User: Which surface of the DUF1653 domain-containing protein does this 92-residue minibinder cover?

Target: MKVKPGQYRHSKGRVYQVVGVARHSETLEELVVYKDEKNLWVRPKRMFEEKVVVGGKKVPRFKFLGGEPG

Starting binder: DPFSDALLAFRIGIFTIVVFRADLDAPDGEPEQGLSVVAITPEGAIWVPLNVPREEVRDFTEAEVRRVVARHYAEIRERLRRRFGEEALRPQ

Modelled complex:
């Protein structure tokens, strides 16, 4: 499954822009690079794609909203 | 442009190195903020030679980030050398 660049909504409500997918030089693990207005973040792709339980329902931790990264 | 807010930026060989805060895996499931050392190729591919866990970073000031990066500099170079070869590390 491919993580598209663009806007995503975190399950807690904040919107982030995914910059791209990086690779760890030692393990080759894929990591998602994303940002908000103040910070850049890196998170393993596995954790980025997880579903979480919110209000008794399983939802994506990061839900794709649309493309057009800055 | 997407990396304009880096805590530190410099070059190693062909790579532009940028250092950010990172949400790293933590045992209790909530990420902890550490540092990610990110290497960007001339073609724009993004690699991470090193993540530094929260306990090795006292704060996120430029001075502390420089200290942490300097401490790990040889390892960063070695990981890039092993992945990309010695030619990639030659100064231009």
């Amino acid at each position: 499954m491919k993580v598209k660049p663009g806007q995503y909504r975190h399950s807690k409500g904040r919107v982030y822009q995914v910059v791209g997918v990086a690779r760890h030089s030692e393990t080759l693990e894929e990591l998602v690079v994303y940002k908000d207005e103040k910070n850049l973040w890196v998170r393993p792709k596995r954790m980025f794609e997880e579903k979480v339980v919110v209000g008794g329902k399983k939802v994506p931790r990061f839900k794709f909203l649309g493309g057009e990264p800055g | 442009d997407p990396f304009s807010d880096a805590l530190l930026a410099f070059r190693i060989g062909i790579f532009t190195i940028v250092v950010f805060r990172a949400d790293l895996d933590a045992p209790d499931g909530e990420p902890e903020q550490g540092l990610s050392v990110v290497a960007i190729t001339p073609e724009g591919a993004i690699w991470v030679p090193l993540n530094v866990p929260r306990e090795e970073v006292r704060d996120f000031t430029e001075a502390e980030v420089r200290r942490v990066v300097a401490r790990h500099y040889a390892e960063i170079r070695e990981r890039l050398r092993r992945r990309f070869g010695e030619e990639a590390l030659r100064p231009q």

Model: Mostly strands and their adjoining loops. Binder strand 4 forms backbone hydrogen bonds with target R23 and S25, strand 2 pairs with target V42, and helix 1 rests against the target loop around E26. All structures and binding effects here are computed predictions, not measurements. Each trial is compared with the incumbent, the best design so far.

User: How would D23->I change the binder's engagement with the target?

Model: It greatly weakens predicted engagement. In strand 2, the aspartate hydrogen-bonds to target Y34, forms a salt bridge with R43 and lies against W41. Isoleucine cannot make those polar links, which may be why this variant has no reliable placement.

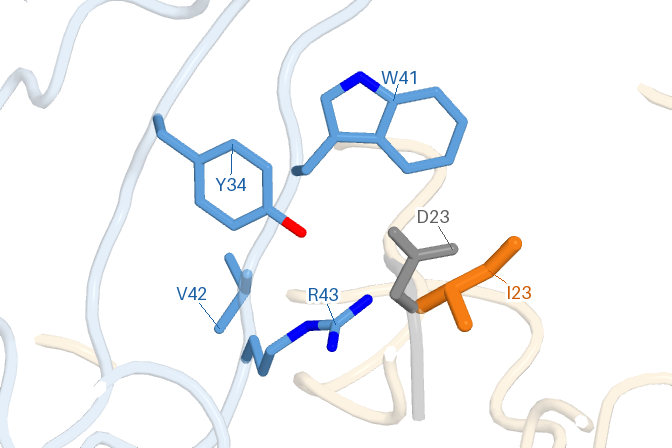
D23->I overlaid on the earlier pose near target Y34, W41, V42 and R43, with the old side chain gray, the new orange and target residues blue. Throughout, dashed lines are the polar contacts of just the one model drawn; the text goes by what most predictions agree on, which may be fewer bonds.

User: What happens to binding if we go with R82->H?

Model: Predicted binding gets weaker, and the pose becomes uncertain. This helix arginine only grazes target E26, but the shorter, mostly neutral histidine may give up a useful charge attraction.

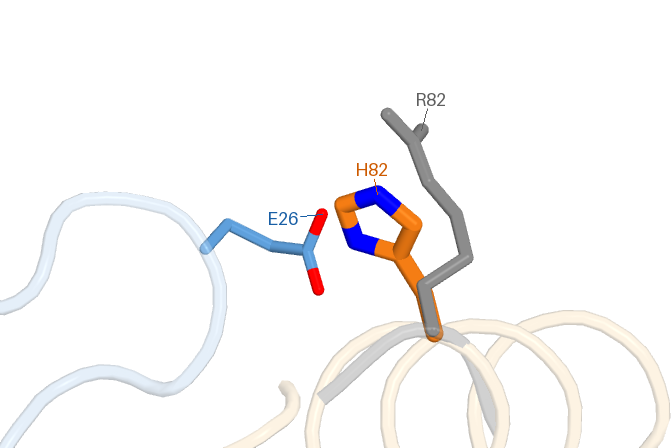
R82->H beside target E26.

User: Is binding diminished in the F3->V variant?

Model: Yes, sharply, in the prediction. This loop phenylalanine merely brushes target V19 and L40, so its contacts do not explain why the variant lacks a dependable pose.

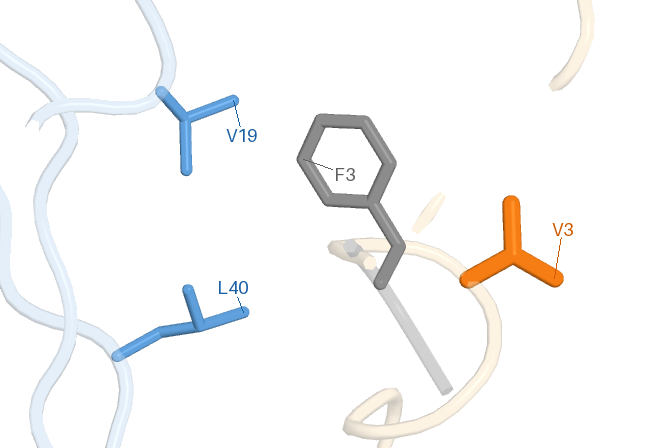
F3->V with target V19 and L40.

User: Could you tell me whether D5->G + I46->L makes this a weaker binder?

Model: It is predicted to be stronger, in fact, and becomes the incumbent. In strand 4, isoleucine contacts target A22, whereas leucine also reaches G20, V21 and V33, keeping the backbone bond to R23. Binder loop position 5 shifts its faint contact from target E37 to K38, and binder F3 settles against target V19. Broader hydrophobic packing plausibly helps, but the trial isolates neither replacement.

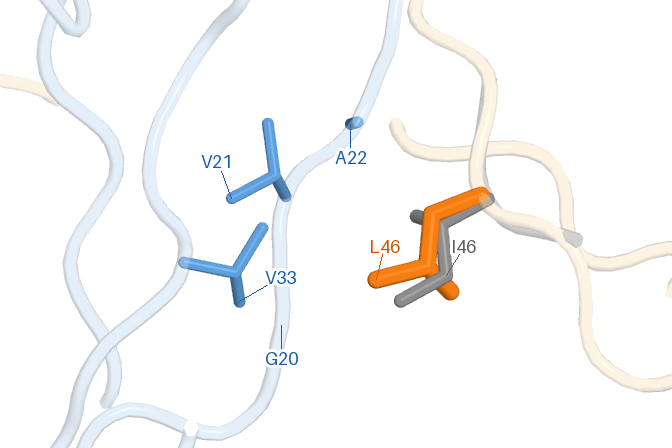
I46->L with target G20, V21, A22 and V33.

User: How would V48->L change engagement?

Model: It weakens modelled engagement considerably. Both strand 4 residues contact target H24 and L31 and bond through the backbone to R23 and S25. Elsewhere, binder D25 loses its salt bridge to target R46, and binder P31 leaves target M47. The longer leucine may nudge the binder out of position.

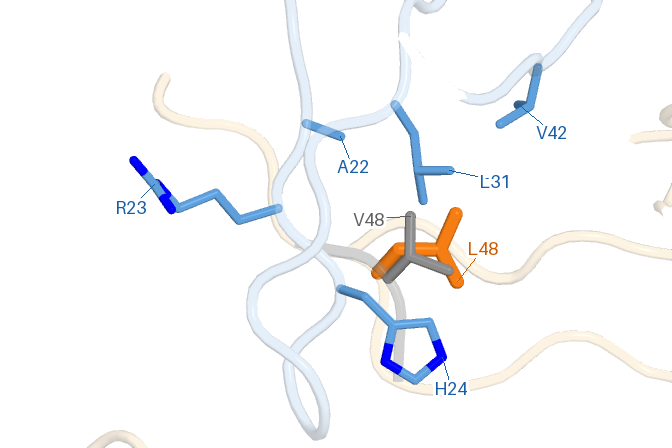
V48->L among target A22, R23, H24, L31 and V42.

User: What happens if we go with R83->N?

Model: Computed binding gets much weaker. The helix arginine hydrogen-bonds to the backbone of target S25. Asparagine bonds to target E26 instead, and binder W47 loses contact with target L28, suggesting that arginine's reach helps seat this region.

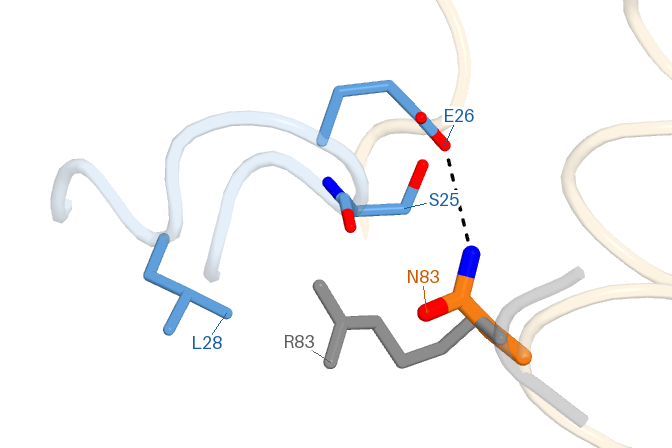
R83->N near target S25, E26 and L28.

User: Is binding diminished when D23->I is made in the current incumbent?

Model: No, predicted binding is enhanced, and the replacement is carried forward. Isoleucine gives up the hydrogen bond to target Y34 and the salt bridge to R43, but lies against W41 and R43 and keeps the V42 backbone bond. The same replacement fares badly without D5->G + I46->L, so that pair may steady the binder enough for nonpolar packing to pay off here.

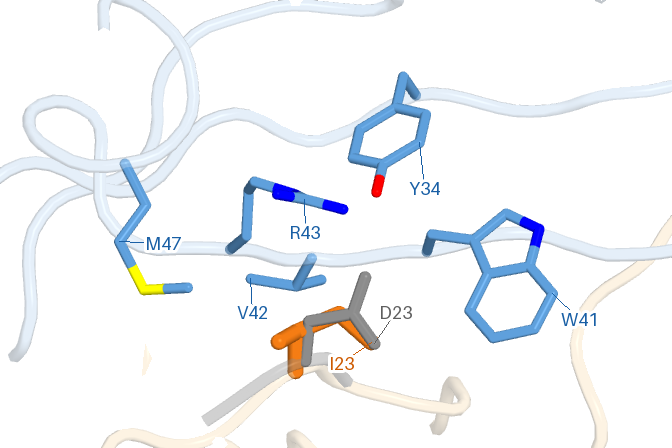
D23->I with target Y34, W41, V42, R43 and M47.

User: I wonder whether P2->Q + L46->Y makes this a weaker binder.

Model: Yes, much weaker by prediction, with no trustworthy pose. The loop proline only skims target V19, K35 and L40, while the leucine fits against G20, V21, A22 and V33. Tyrosine may be too bulky there, though either replacement could be responsible.

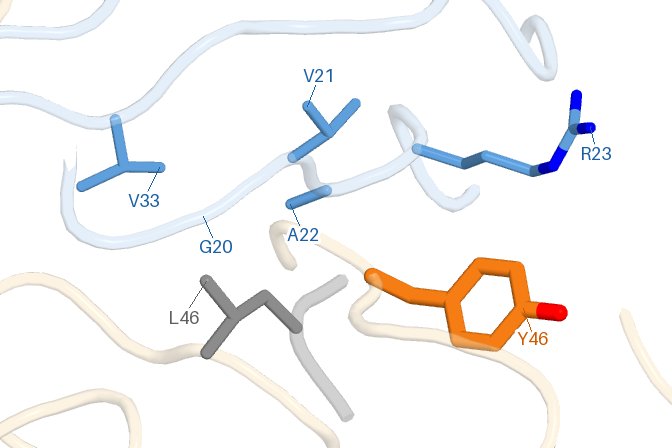
L46->Y with target G20, V21, A22, R23 and V33.

User: How would P2->A + V48->P change engagement?

Model: Expected engagement falls steeply, and the binder's placement is unresolved. Proline lacks the amide hydrogen used in strand pairing, so at binder position 48 it could disrupt the pairing with target R23 and S25. The replacement at the lightly contacting position 2 may also contribute.

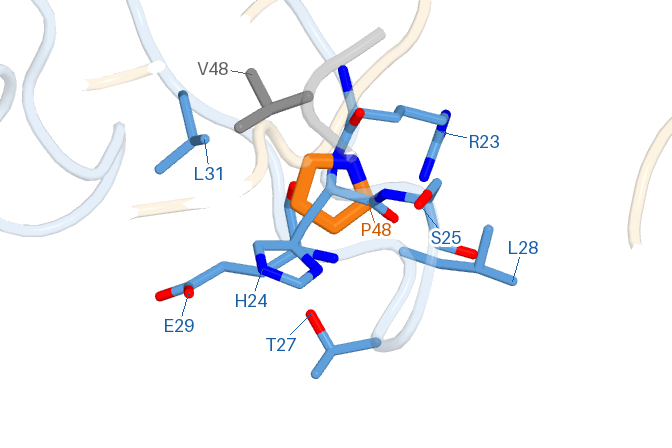
V48->P overlaid on the earlier pose near target R23, H24, S25 and L31.

User: What happens to binding with R79->Y?

Model: It is predicted to get far weaker, with no clear bound arrangement. This helix arginine rests against target E26, and a rigid, neutral ring probably suits that acidic neighbor less well.

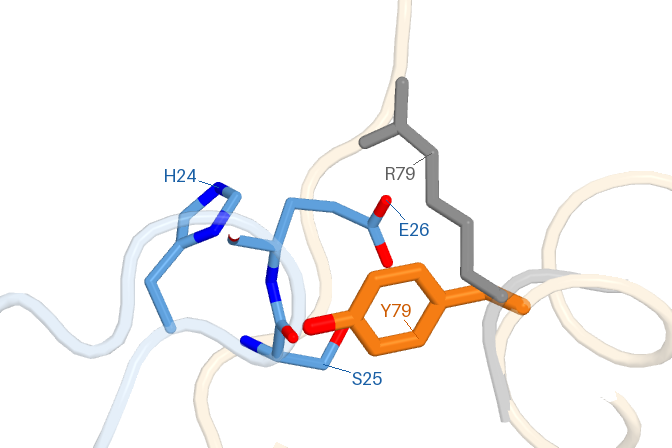
R79->Y overlaid on the earlier pose beside target H24, S25 and E26.

User: Is binding diminished in the R21->V variant?

Model: Yes, modelled binding is greatly diminished and the pose is in doubt. The strand 2 arginine lies against target W41 and makes a backbone bond with V42. Valine suits strands but may be too short to cover the tryptophan ring.

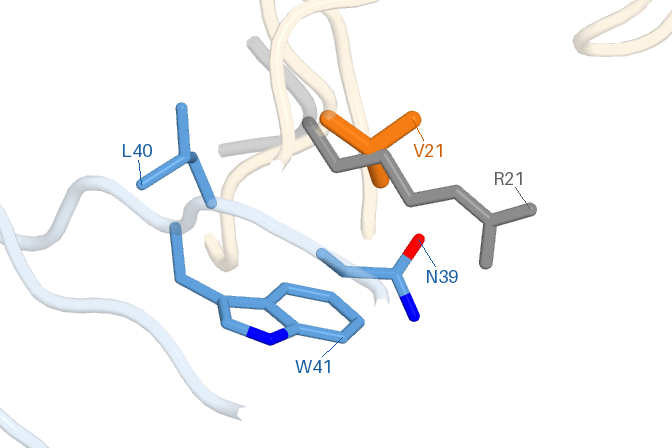
R21->V overlaid on the earlier pose near target N39, L40 and W41.

User: Might you tell me if W47->Q makes this a weaker binder?

Model: Yes, a far weaker one is predicted, and it cannot be placed reliably. The strand 4 tryptophan spans target R23, S25 and L28. The smaller, polar glutamine presumably cannot replace that broad surface.

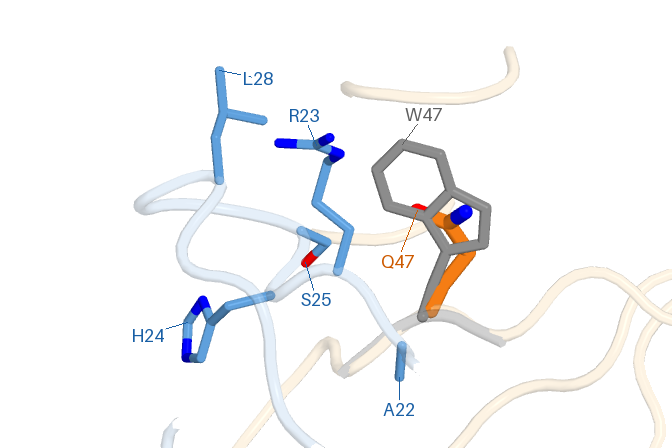
W47->Q with target R23, S25 and L28.

User: How would P2->I change engagement?

Model: It strengthens predicted engagement, giving a new incumbent. Where proline makes only glancing contacts, isoleucine sits against target V19 and forms a backbone hydrogen bond to K35. Binder F3 and F20 gain contacts with target L40 and W41 respectively, and binder R21 gains a backbone bond to target L40, although binder L46 loses target V21. A less constrained, more hydrophobic loop may settle closer.

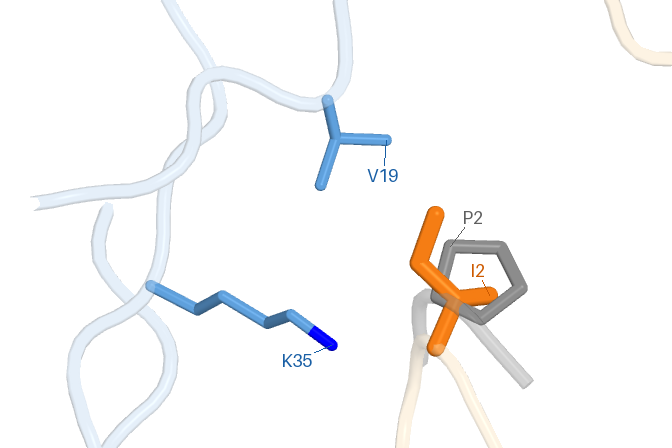
P2->I beside target V19 and K35.

User: What happens if we go with L46->A?

Model: Computed binding gets much weaker. Alanine keeps target A22 and the R23 backbone bond but no longer reaches G20 or V33, probably leaving the patch underfilled. The contacts just gained by binder I2, F3 and F20 also disappear.

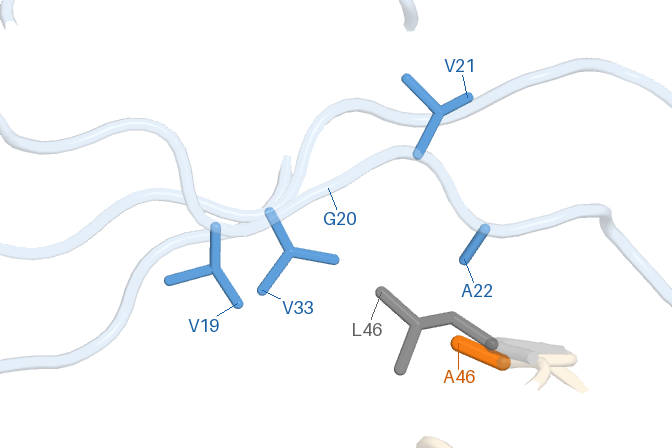
L46->A with target G20, A22 and V33.

User: Is binding diminished with V48->S?

Model: Yes, heavily, according to the prediction. Serine preserves both backbone bonds but loses the packing against target H24 and L31, and the same contacts of binder I2, F3 and F20 vanish. Since leucine also fares badly, this site seems to need a side chain both compact and nonpolar.

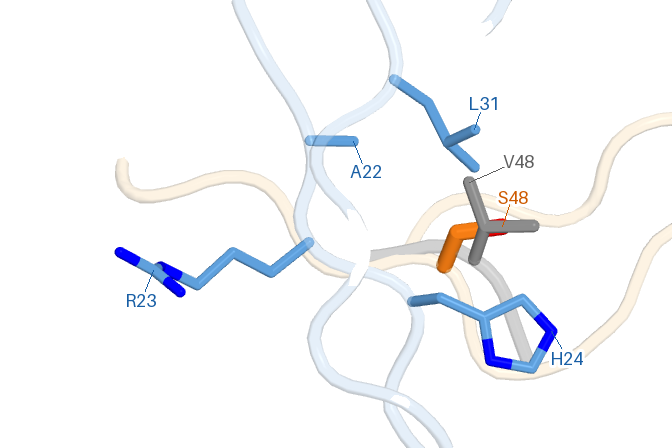
V48->S with target A22, R23, H24 and L31.

User: Can you tell me whether F20->A makes this a weaker binder?

Model: It makes a stronger predicted binder, which becomes the incumbent. In strand 2, phenylalanine contacts target V33, L40, W41 and V42, while alanine keeps only L40 and W41. However, binder D1 and S4 gain hydrogen bonds to target K35, and binder G5 pairs with the backbone of target L40. Removing the ring may let the binder's N-terminal loop draw in.

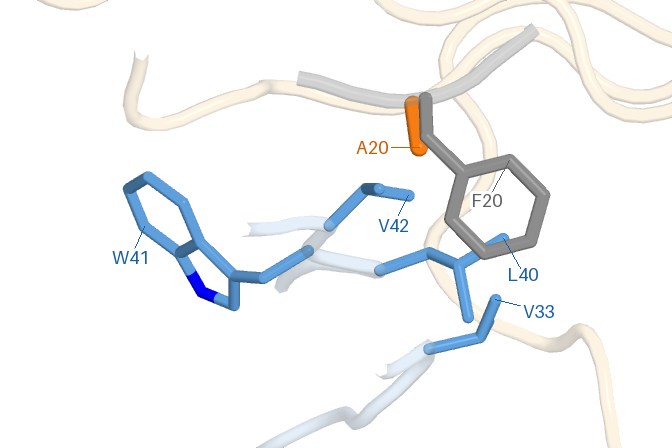
F20->A with target V33, L40, W41 and V42.

User: Which design comes out best overall?

Model: The one carrying P2->I + D5->G + F20->A + D23->I + I46->L. It is predicted to bind far better than the start, with a confidently modelled interface.

Its sequence: DIFSGALLAFRIGIFTIVVARAILDAPDGEPEQGLSVVAITPEGALWVPLNVPREEVRDFTEAEVRRVVARHYAEIRERLRRRFGEEALRPQ

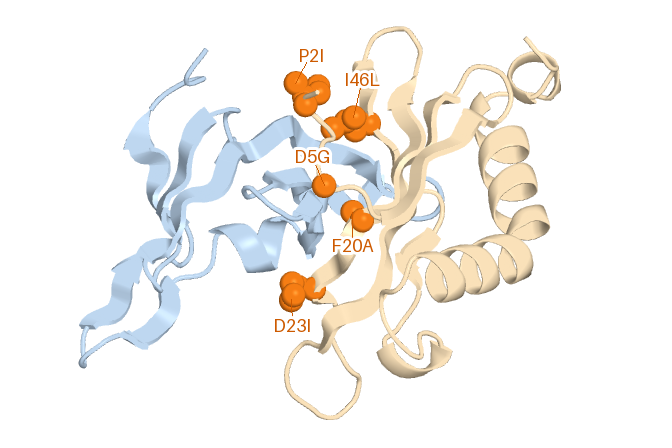
The final complex, with the target pale blue, the binder pale orange and side chains that differ from the start as orange spheres.

User: What does this target want from a binder?

Model: The predictions favor backbone pairing along two stretches: binder positions 46 and 48 with target R23 and S25, and binder positions 5, 21 and 23 with target L40 and V42.

On strand 4, they favor leucine at 46 for the patch around target A22 and V33, broad tryptophan at 47 and compact valine at 48. On strand 2, they favor small alanine at 20, long arginine at 21 against target W41, and isoleucine at 23 once binder G5 and L46 are present. The N-terminal loop does best with hydrophobic I2 and F3 near target V19, and the helix with arginines at 79, 82 and 83 facing target S25 and E26.

They argue against shrinking binder positions 3, 21, 46 or 47, making 48 larger or polar, and removing those helix charges. Tyrosine at 46 and proline at 48 also look risky, though each appears only alongside another replacement.